Mutating a minibinder against a tautomerase family protein

The target is a bacterial protein of the tautomerase family, possibly one domain of it. Its binding site spans loops, short stretches of helix and a strand, and mixes charged, polar and hydrophobic side chains.

Target sequence: MPFYTVTTSLKMDSAQKKDVIYGITDITIKLLNIPPDKIQVSIHNSEKDSLGRAGITLDNENFSENSRLIQLDPKNSYYNDLPKSEDMVIIELDIWDSYNLDQKEELVNKINEFFIKTFDLSGDNILILIRDMVPSNWTQNGAIGGRKEFLEKSRTYK

The starting binder has 74 residues and four helices: SDDEEYERLFRRIRHLARDINYDYVKGREIADDLLDEFADVLERLIDLSPSVARAVKGYDFDEEGLREIARLFQ

Structure prediction before any mutation:
């Protein structure tokens, strides 16, 4: 059972947010065969002055040049024509400890591809953290994932 | 205790479900011994939990039905 927390500087309208939630859900179903009602996603928009790398905020006009190793050795730089403005996507995936490394790799590759193609992002601005948890650290409707009541109670809406 | 047995079998069935689901999404044949072990563990979980029994009521325990039940343990 996965929960995706998406933190991003991307300015998304309501239709784009729906596309992100649907796209992450669809990728998860196709790769892990999880029922859709157990795939949850939240999107958090962040100001660019609240995201950073290399000690530099994303709103810094020199973020493209100064947040990358090219600052350390300009003679060996391959980064010509870097964008003036960049966006970041940070995804924290809290997931039951039921999945192997190959499944995790396929999942992150498809999510990474989705964001690059949909928003024209630089791949190094996409960070995905996978945090395995035992089901006993997961609760829904007051039912703990490893307990006898979970399968029914987690789906009870009355 | 029944609670300790439930927790041990729940861990086991999640691993069996993972293997069933992975083979299915890869278009692979699901081994009969994998399905048989899944069904055996499931039957014991049904005995230990009325909630599991109700969640799987209405599924046949053929390959298609067991595959659909396996999704519930993900």
């Amino acid at each position: 059972m996965p929960f995706y927390t998406v933190t991003t500087s991307l300015k998304m309208d309501s239709a784009q947010k729906k596309d992100v939630i649907y796209g992450i859900t669809d990728i998860t179903i196709k790769l892990l065969n999880i029922p859709p009602d157990k795939i949850q996603v939240s999107i958090h928009n962040s100001e660019k002055d609240s995201l950073g790398r290399a000690g530099i905020t994303l709103d810094n006009e020199n973020f493209s040049e100064n947040s990358r190793l090219i600052q350390l050795d300009p003679k060996n730089s391959y980064y010509n024509d870097l964008p003036k403005s960049e966006d970041m996507v940070i995804i924290e995936l809290d997931i039951w400890d039921s999945y192997n490394l190959d499944q995790k790799e396929e999942l992150v590759n498809k999510i990474n591809e989705f964001f690059i193609k949909t928003f024209d992002l630089s791949g190094d601005n996409i960070l995905i953290l996978i945090r395995d948890m035992v089901p006993s650290n997961w609760t829904q409707n007051g039912a703990i994932g490893g307990r006898k009541e979970f399968l029914e109670k987690s789906r009870t809406y009355k | 205790s029944d609670d300790e047995e439930y927790e041990r079998l729940f861990r086991r069935i999640r691993h069996l479900a993972r293997d069933i689901n992975y083979d299915y999404v890869k278009g692979r044949e699901i081994a009969d011994d994998l399905l048989d072990e899944f069904a055996d563990v499931l039957e014991r979980l049904i005995d230990l939990s009325p909630s599991v029994a109700r969640a799987v009521k209405g599924y046949d325990f053929d390959e298609e039905g067991l595959r659909e039940i396996a999704r519930l343990f993900q």

All structures and binding outcomes here come from computation, not experiment. Each design is compared with the parent sequence, the best one so far. Mutations are always in the binder.

Q: Y22, in helix 1, rests against target Q103. Is Y22N predicted to hold the target more firmly than the starting sequence does?

A: Yes, more firmly. N22 only grazes Q103, but binder R18 gains a hydrogen bond to the target's S98 backbone. Binder Q74 leaves target Y99 to meet I34 and bond to the L32 backbone. Removing the bulky ring may let the binder settle differently. This design becomes the parent sequence.

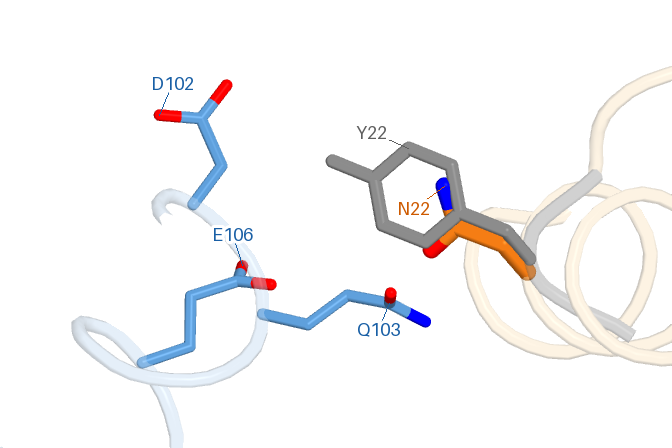
Y22N near target D102, Q103 and E106, with the old side chain gray, the new one orange and target residues blue. Each close-up shows one of several predicted models, with close polar atoms joined by dashes; the discussion ignores those that don't recur across predictions.

Q: H15, in helix 1, brushes target S98, while E29, in a loop, has no lasting contact. Does H15N/E29D help or hurt predicted binding?

A: It hurts. Neither new residue holds a target contact, and binder R18 loses its bond to the target's S98 backbone. A smaller residue at 15 may cover S98 less well, but the two mutations cannot be separated.

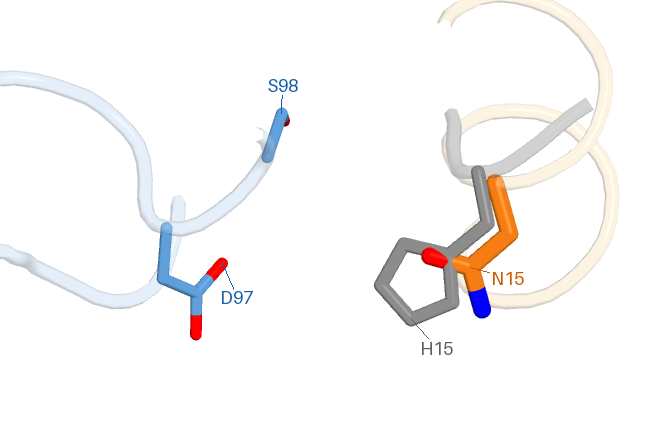
H15N near target D97 and S98.

Q: K26, in helix 1, forms a salt bridge with target E106. After K26R, how well is the binder expected to bind?

A: Probably less well than before. R26 keeps the salt bridge, though binder R18 again loses its backbone bond to target S98. The contacts offer no clear cause, but preserving charge evidently does not guarantee an equivalent fit.

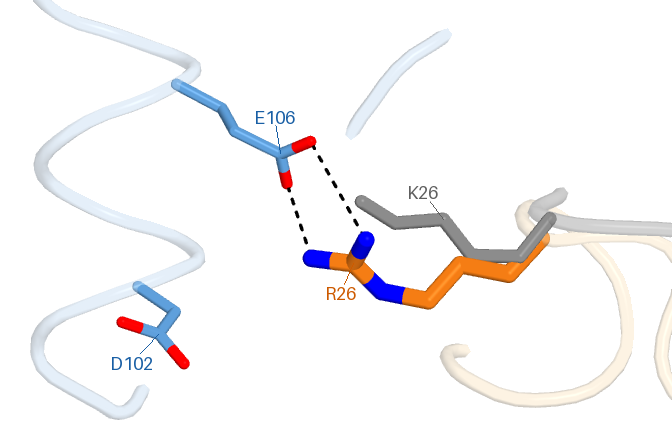
K26R near target D102 and E106.

Q: Q74, the binder's last residue, bonds to the target's L32 backbone and touches I34. How does Q74N alter predicted recognition?

A: Recognition is essentially unchanged, and the parent sequence stays. N74 instead touches target S98 and bonds through its backbone to M1 and Y99. Elsewhere, binder V25 and A55 gain contacts while R18 and S51 lose some, so gains and losses may cancel.

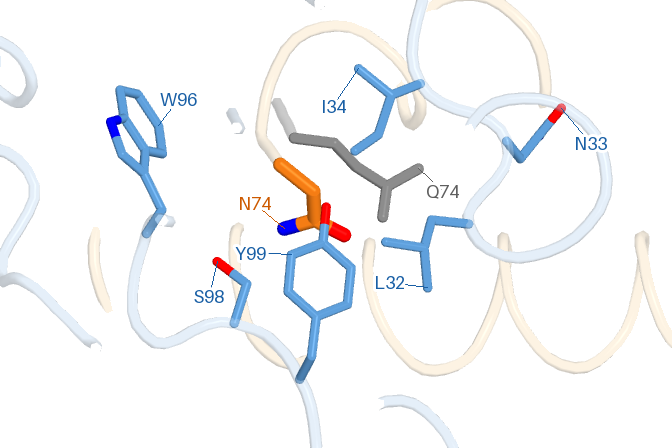
Q74N with target L32, N33, I34, W96, S98 and Y99.

Q: R54, in helix 3, forms a salt bridge with target E152. R71, in helix 4, hydrogen-bonds to target N33 and lies against P35. Does R54N/R71V give a firmer predicted grip?

A: No, a far weaker one. The binder can no longer be placed reliably. Asparagine lacks the charge to pair with E152, and valine's side chain cannot hydrogen-bond, so either loss could be responsible.

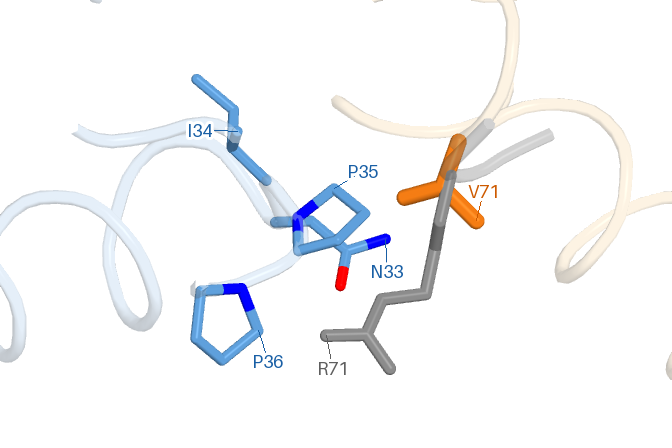
R71V near target N33, I34, P35 and P36.

Q: R14, in helix 1, lies on target W96 and P135, pairs with D97 and hydrogen-bonds to S98. S51, in helix 3, bonds to the target backbone at K148, E149 and E152. Is R14K/S51A predicted to help or hurt?

A: It hurts. K14 keeps the packing and salt bridge, though it now touches S98 without a hydrogen bond. A51 hardly reaches its former partners. Losing the serine hydroxyl is a plausible cause, although it is not isolated here.

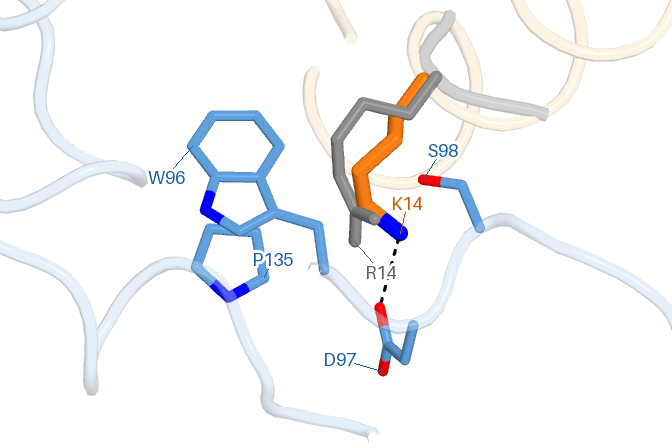
R14K with target W96, D97, S98 and P135.

Q: S51 bonds to the target backbone around E149, and nearby R54 pairs with target E152. What is the binding prediction after S51D/R54M?

A: Probably weaker than before, with no dependable placement of the binder. The mutations add a negative charge and remove a positive one beside two target glutamates, which may cause repulsion.

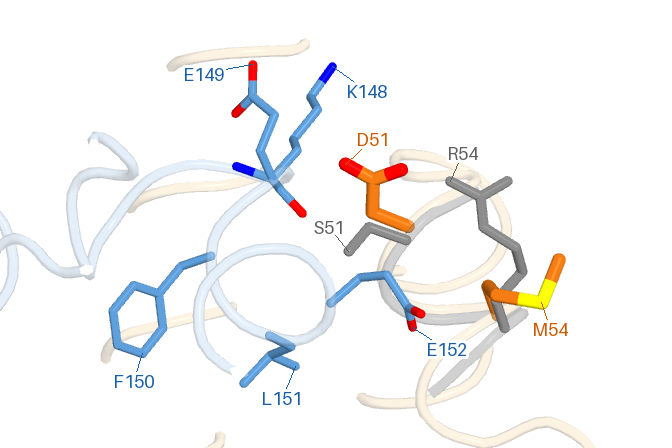
S51D/R54M with target K148, E149, F150, L151 and E152.

Q: D2, at the start of helix 1, skims target K148. S49, in a loop, touches K148 and bonds to its backbone. What does D2P/S49A do to modelled recognition?

A: Recognition worsens. P2 holds no target contact, and A49 touches K148 without the hydrogen bond. Binder R18 and S51 also lose contacts. This design alone cannot say which mutation matters.

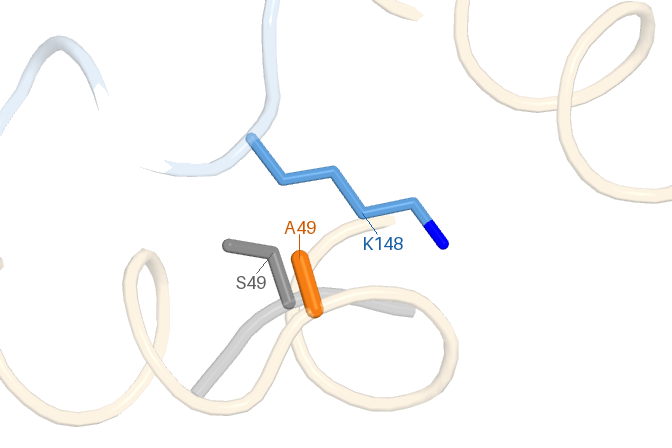
S49A beside target K148.

Q: Does S49A alone, which removes the hydroxyl bonded to the target's K148 backbone, tighten predicted binding?

A: No, it is about as firm, and the parent sequence stays. A49 still touches K148, so the hydrogen bond seems dispensable. The previous decline therefore points to D2P, alone or in combination, perhaps because it removes a negative charge near K148. The bond from binder R18 to target S98 disappears here too, so its loss is a poor explanation for earlier declines.

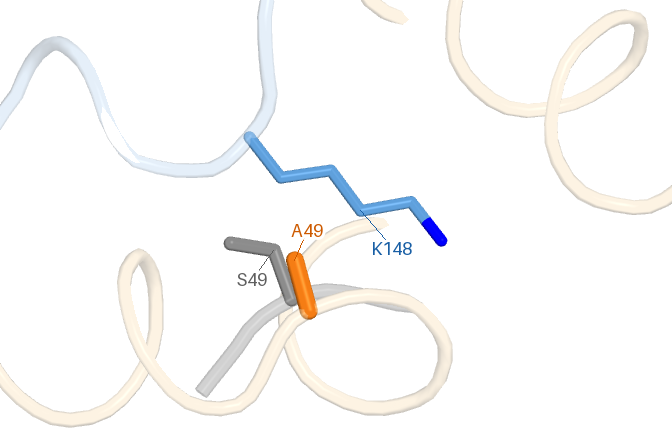
S49A, as a single mutation, beside target K148.

Q: Y6, in helix 1, lies along target R147 and K148. L72, in helix 4, lightly touches target M1, L151 and R155. Should Y6H/L72F help or hurt in the prediction?

A: It hurts badly, and the modelled binding position becomes uncertain. Histidine may cover the long arginine and lysine side chains less well, or phenylalanine may crowd its surroundings.

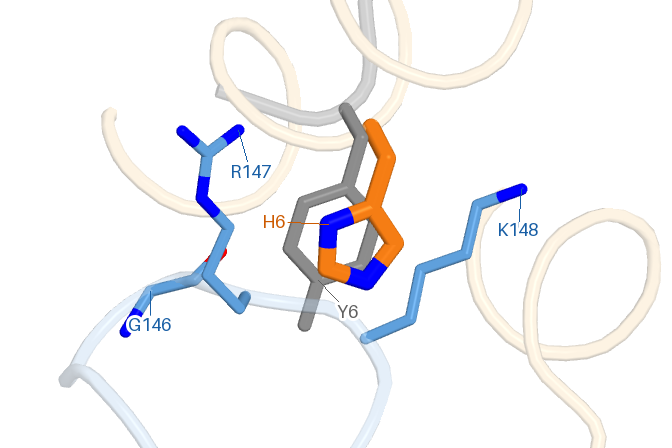
Y6H near target G146, R147 and K148.

Q: Y24, in helix 1, rests on target N33, and A55, in helix 3, just reaches target L151. How well should the binder bind after Y24Q/A55N?

A: Probably far less well, with no trustworthy arrangement of the complex. The design removes an aromatic surface from N33 and puts a polar amide beside hydrophobic L151. Either could be costly.

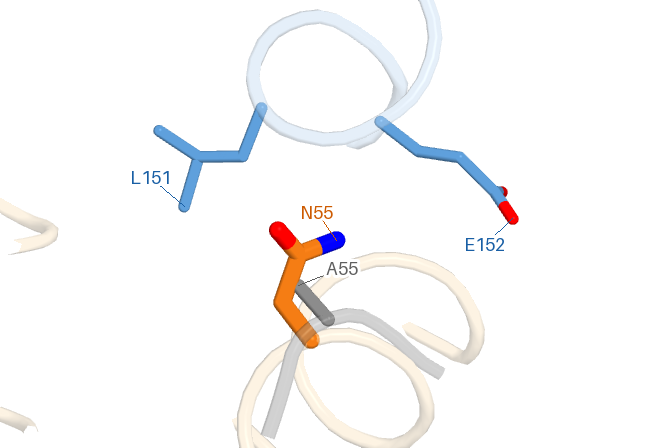
A55N near target L151 and E152.

Q: N21, in helix 1, hydrogen-bonds to target N33, and Q74 bonds to the target backbone next door at L32. How does N21D/Q74F change computed recognition?

A: Recognition worsens sharply, leaving the binder's placement in doubt. Neither aspartate nor phenylalanine has a side chain that normally donates hydrogen bonds, which may matter around N33. Their separate effects are unknown.

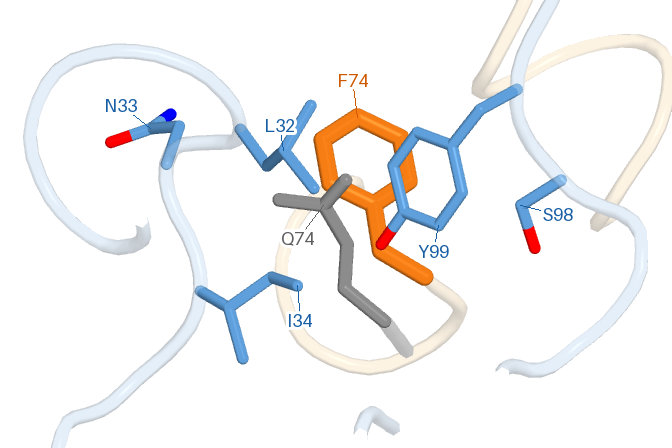
Q74F with target L32, N33, I34, S98 and Y99.

Q: R14 contacts target W96, D97, S98 and P135, while H15 only brushes S98. Is the target predicted to be held more firmly with R14M/H15F?

A: Yes, more firmly. M14 lies against W96, S98 and P135, and F15 settles onto S98. Binder R11 takes over the salt bridge to target D97, although S51 loses some contacts. Together, the mutations seem to give this patch hydrophobic cover while the charge pairing survives. Both enter the parent sequence.

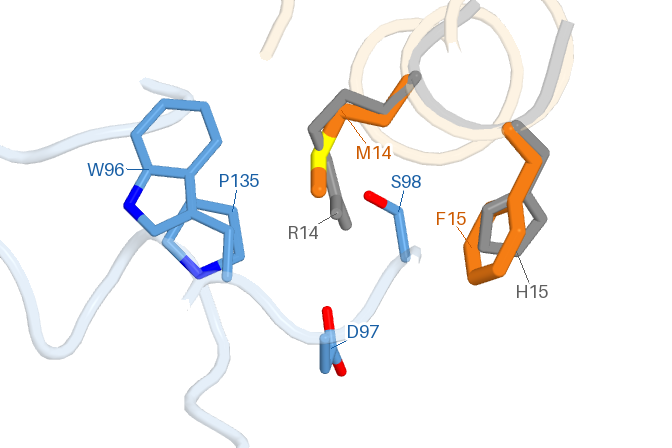
R14M/H15F with target W96, D97, S98 and P135.

Q: A55 makes only glancing contact with target L151, and E63, in helix 4, has no persistent contact. Does A55V/E63P help or hurt modelled binding?

A: It helps greatly. V55 fits against L151 and E152, while P63 stays clear of the target. Binder V25 gains contact with target L31, and binder S51 bonds to E152. Valine plausibly fills a gap beside the leucine, though proline could contribute by stiffening the binder. Both are carried forward.

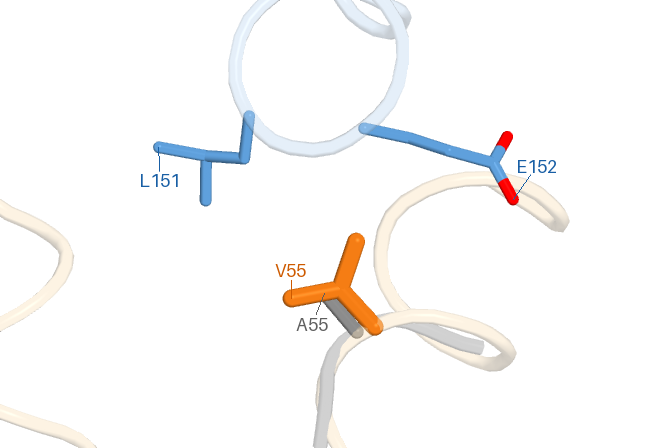
A55V with target L151 and E152.

Q: Q74 now bonds to the target backbone at L32 and N33 and touches I34. After Q74V, how strong is the expected binding?

A: Probably weaker than before. V74 keeps the I34 contact and makes a backbone bond to target M1, but the L32 and N33 bonds vanish, as does binder V25's contact with target L31. Since asparagine was tolerated in an earlier parent sequence, this position may prefer a polar amide.

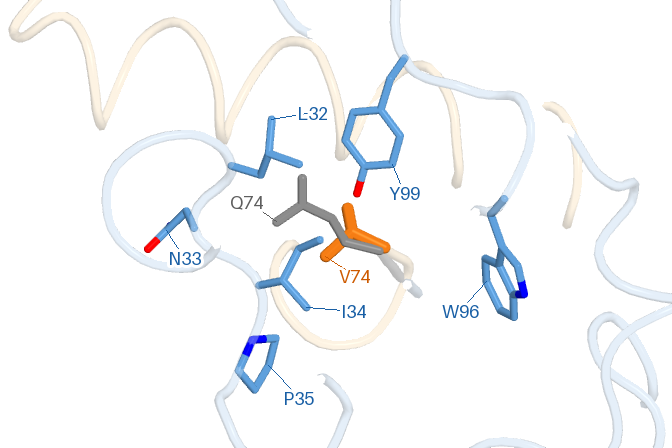
Q74V with target L32, N33, I34, P35, W96 and Y99.

Q: R11, in helix 1, forms a salt bridge with target D97. How does R11N affect predicted recognition?

A: Recognition worsens. N11 makes no lasting contact. Short and neutral, it cannot replace the salt bridge, and with methionine at 14, D97 is probably left without a charged partner.

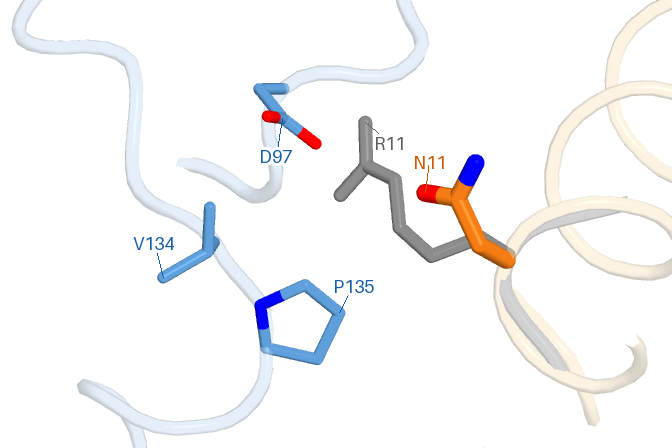
R11N near target D97, V134 and P135.

Q: V25, in helix 1, sits against target L31 and N33. Does V25P make the modelled complex tighter?

A: No, much looser. P25 loses both contacts, and binder Q74 swaps its bond to target N33 for one to M1. Proline lacks the backbone hydrogen that helices rely on, so it may distort this stretch as well as removing packing.

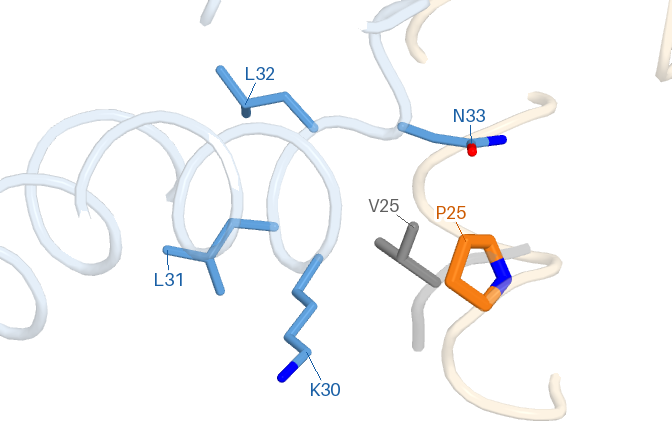
V25P with target K30, L31, L32 and N33.

Q: F73, in helix 4, leans on target L151. Is F73R expected to help or hurt?

A: It hurts severely, and no convincing bound position emerges. A charged side chain is probably a poor substitute for an aromatic ring against leucine.

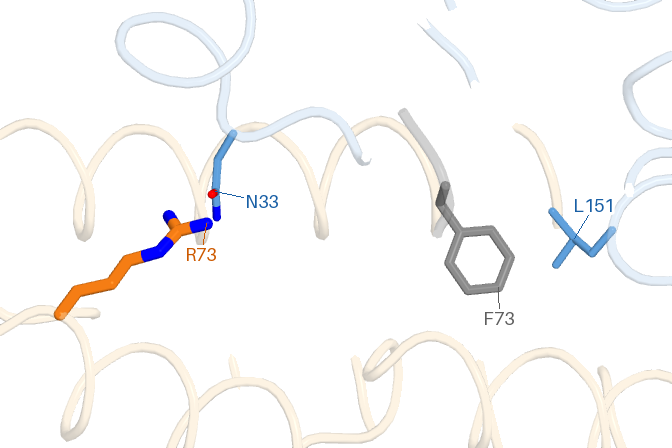
F73R, laid onto the parent sequence's pose, with target N33 and L151.

Q: Starting again from the F73 ring against target L151, how well is the binder predicted to bind after F73M?

A: Probably far less well. M73 still touches L151, binder F10 now touches it too, and binder Q74 gains a bond to target Y99, so the contacts do not explain the drop. The rigid ring may supply a shape, or support for the binder's fold, that flexible methionine cannot.

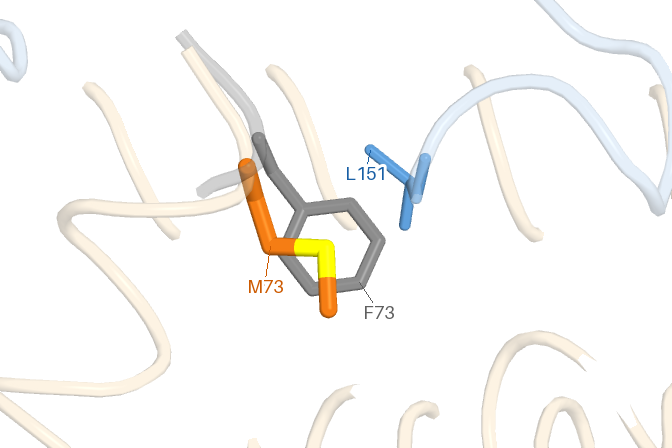
F73M beside target L151.

The best design carries R14M/H15F/Y22N/A55V/E63P. It is predicted to bind far better than the starting sequence, with a confidently modelled interface: SDDEEYERLFRRIMFLARDINNDYVKGREIADDLLDEFADVLERLIDLSPSVARVVKGYDFDPEGLREIARLFQ

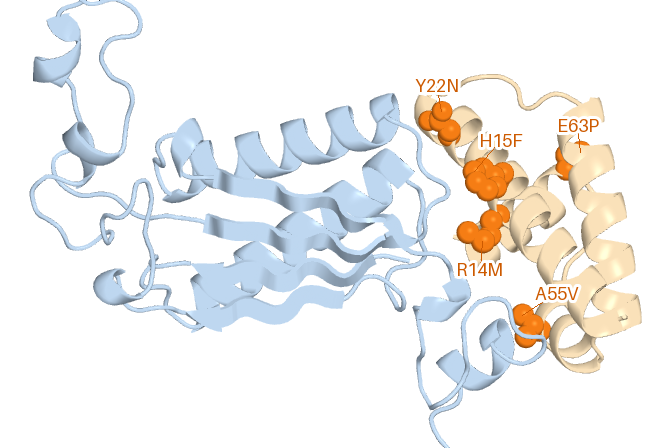
The final complex, with the target pale blue, the binder pale orange and side chains that differ from the start as orange spheres.

The predictions favor hydrophobic cover on two target patches. Binder F10, M14 and F15 cover the region of W96, S98 and P135, while V55 and aromatic F73 meet L151. Among charged contacts, they favor arginine at binder 11 for target D97, lysine over arginine at 26 for E106, and probably arginine at 54 for E152.

Around target N33, the favored design keeps hydrogen-bond donors at binder 21, 71 and 74, with Y24 and V25 for packing. Along target R147 to E152, it keeps Y6 and the S51 hydroxyl, though the S49 hydroxyl appears optional. At binder 22, asparagine is preferred to tyrosine.

The predictions argue against proline at binder 25 and probably at 2, valine at 74, replacing the ring at 73, and adding negative charge near the target's E149 and E152. Preferences drawn from paired mutations, including those at 6, 14, 15, 21, 24, 51, 54, 55 and 71, remain the least certain.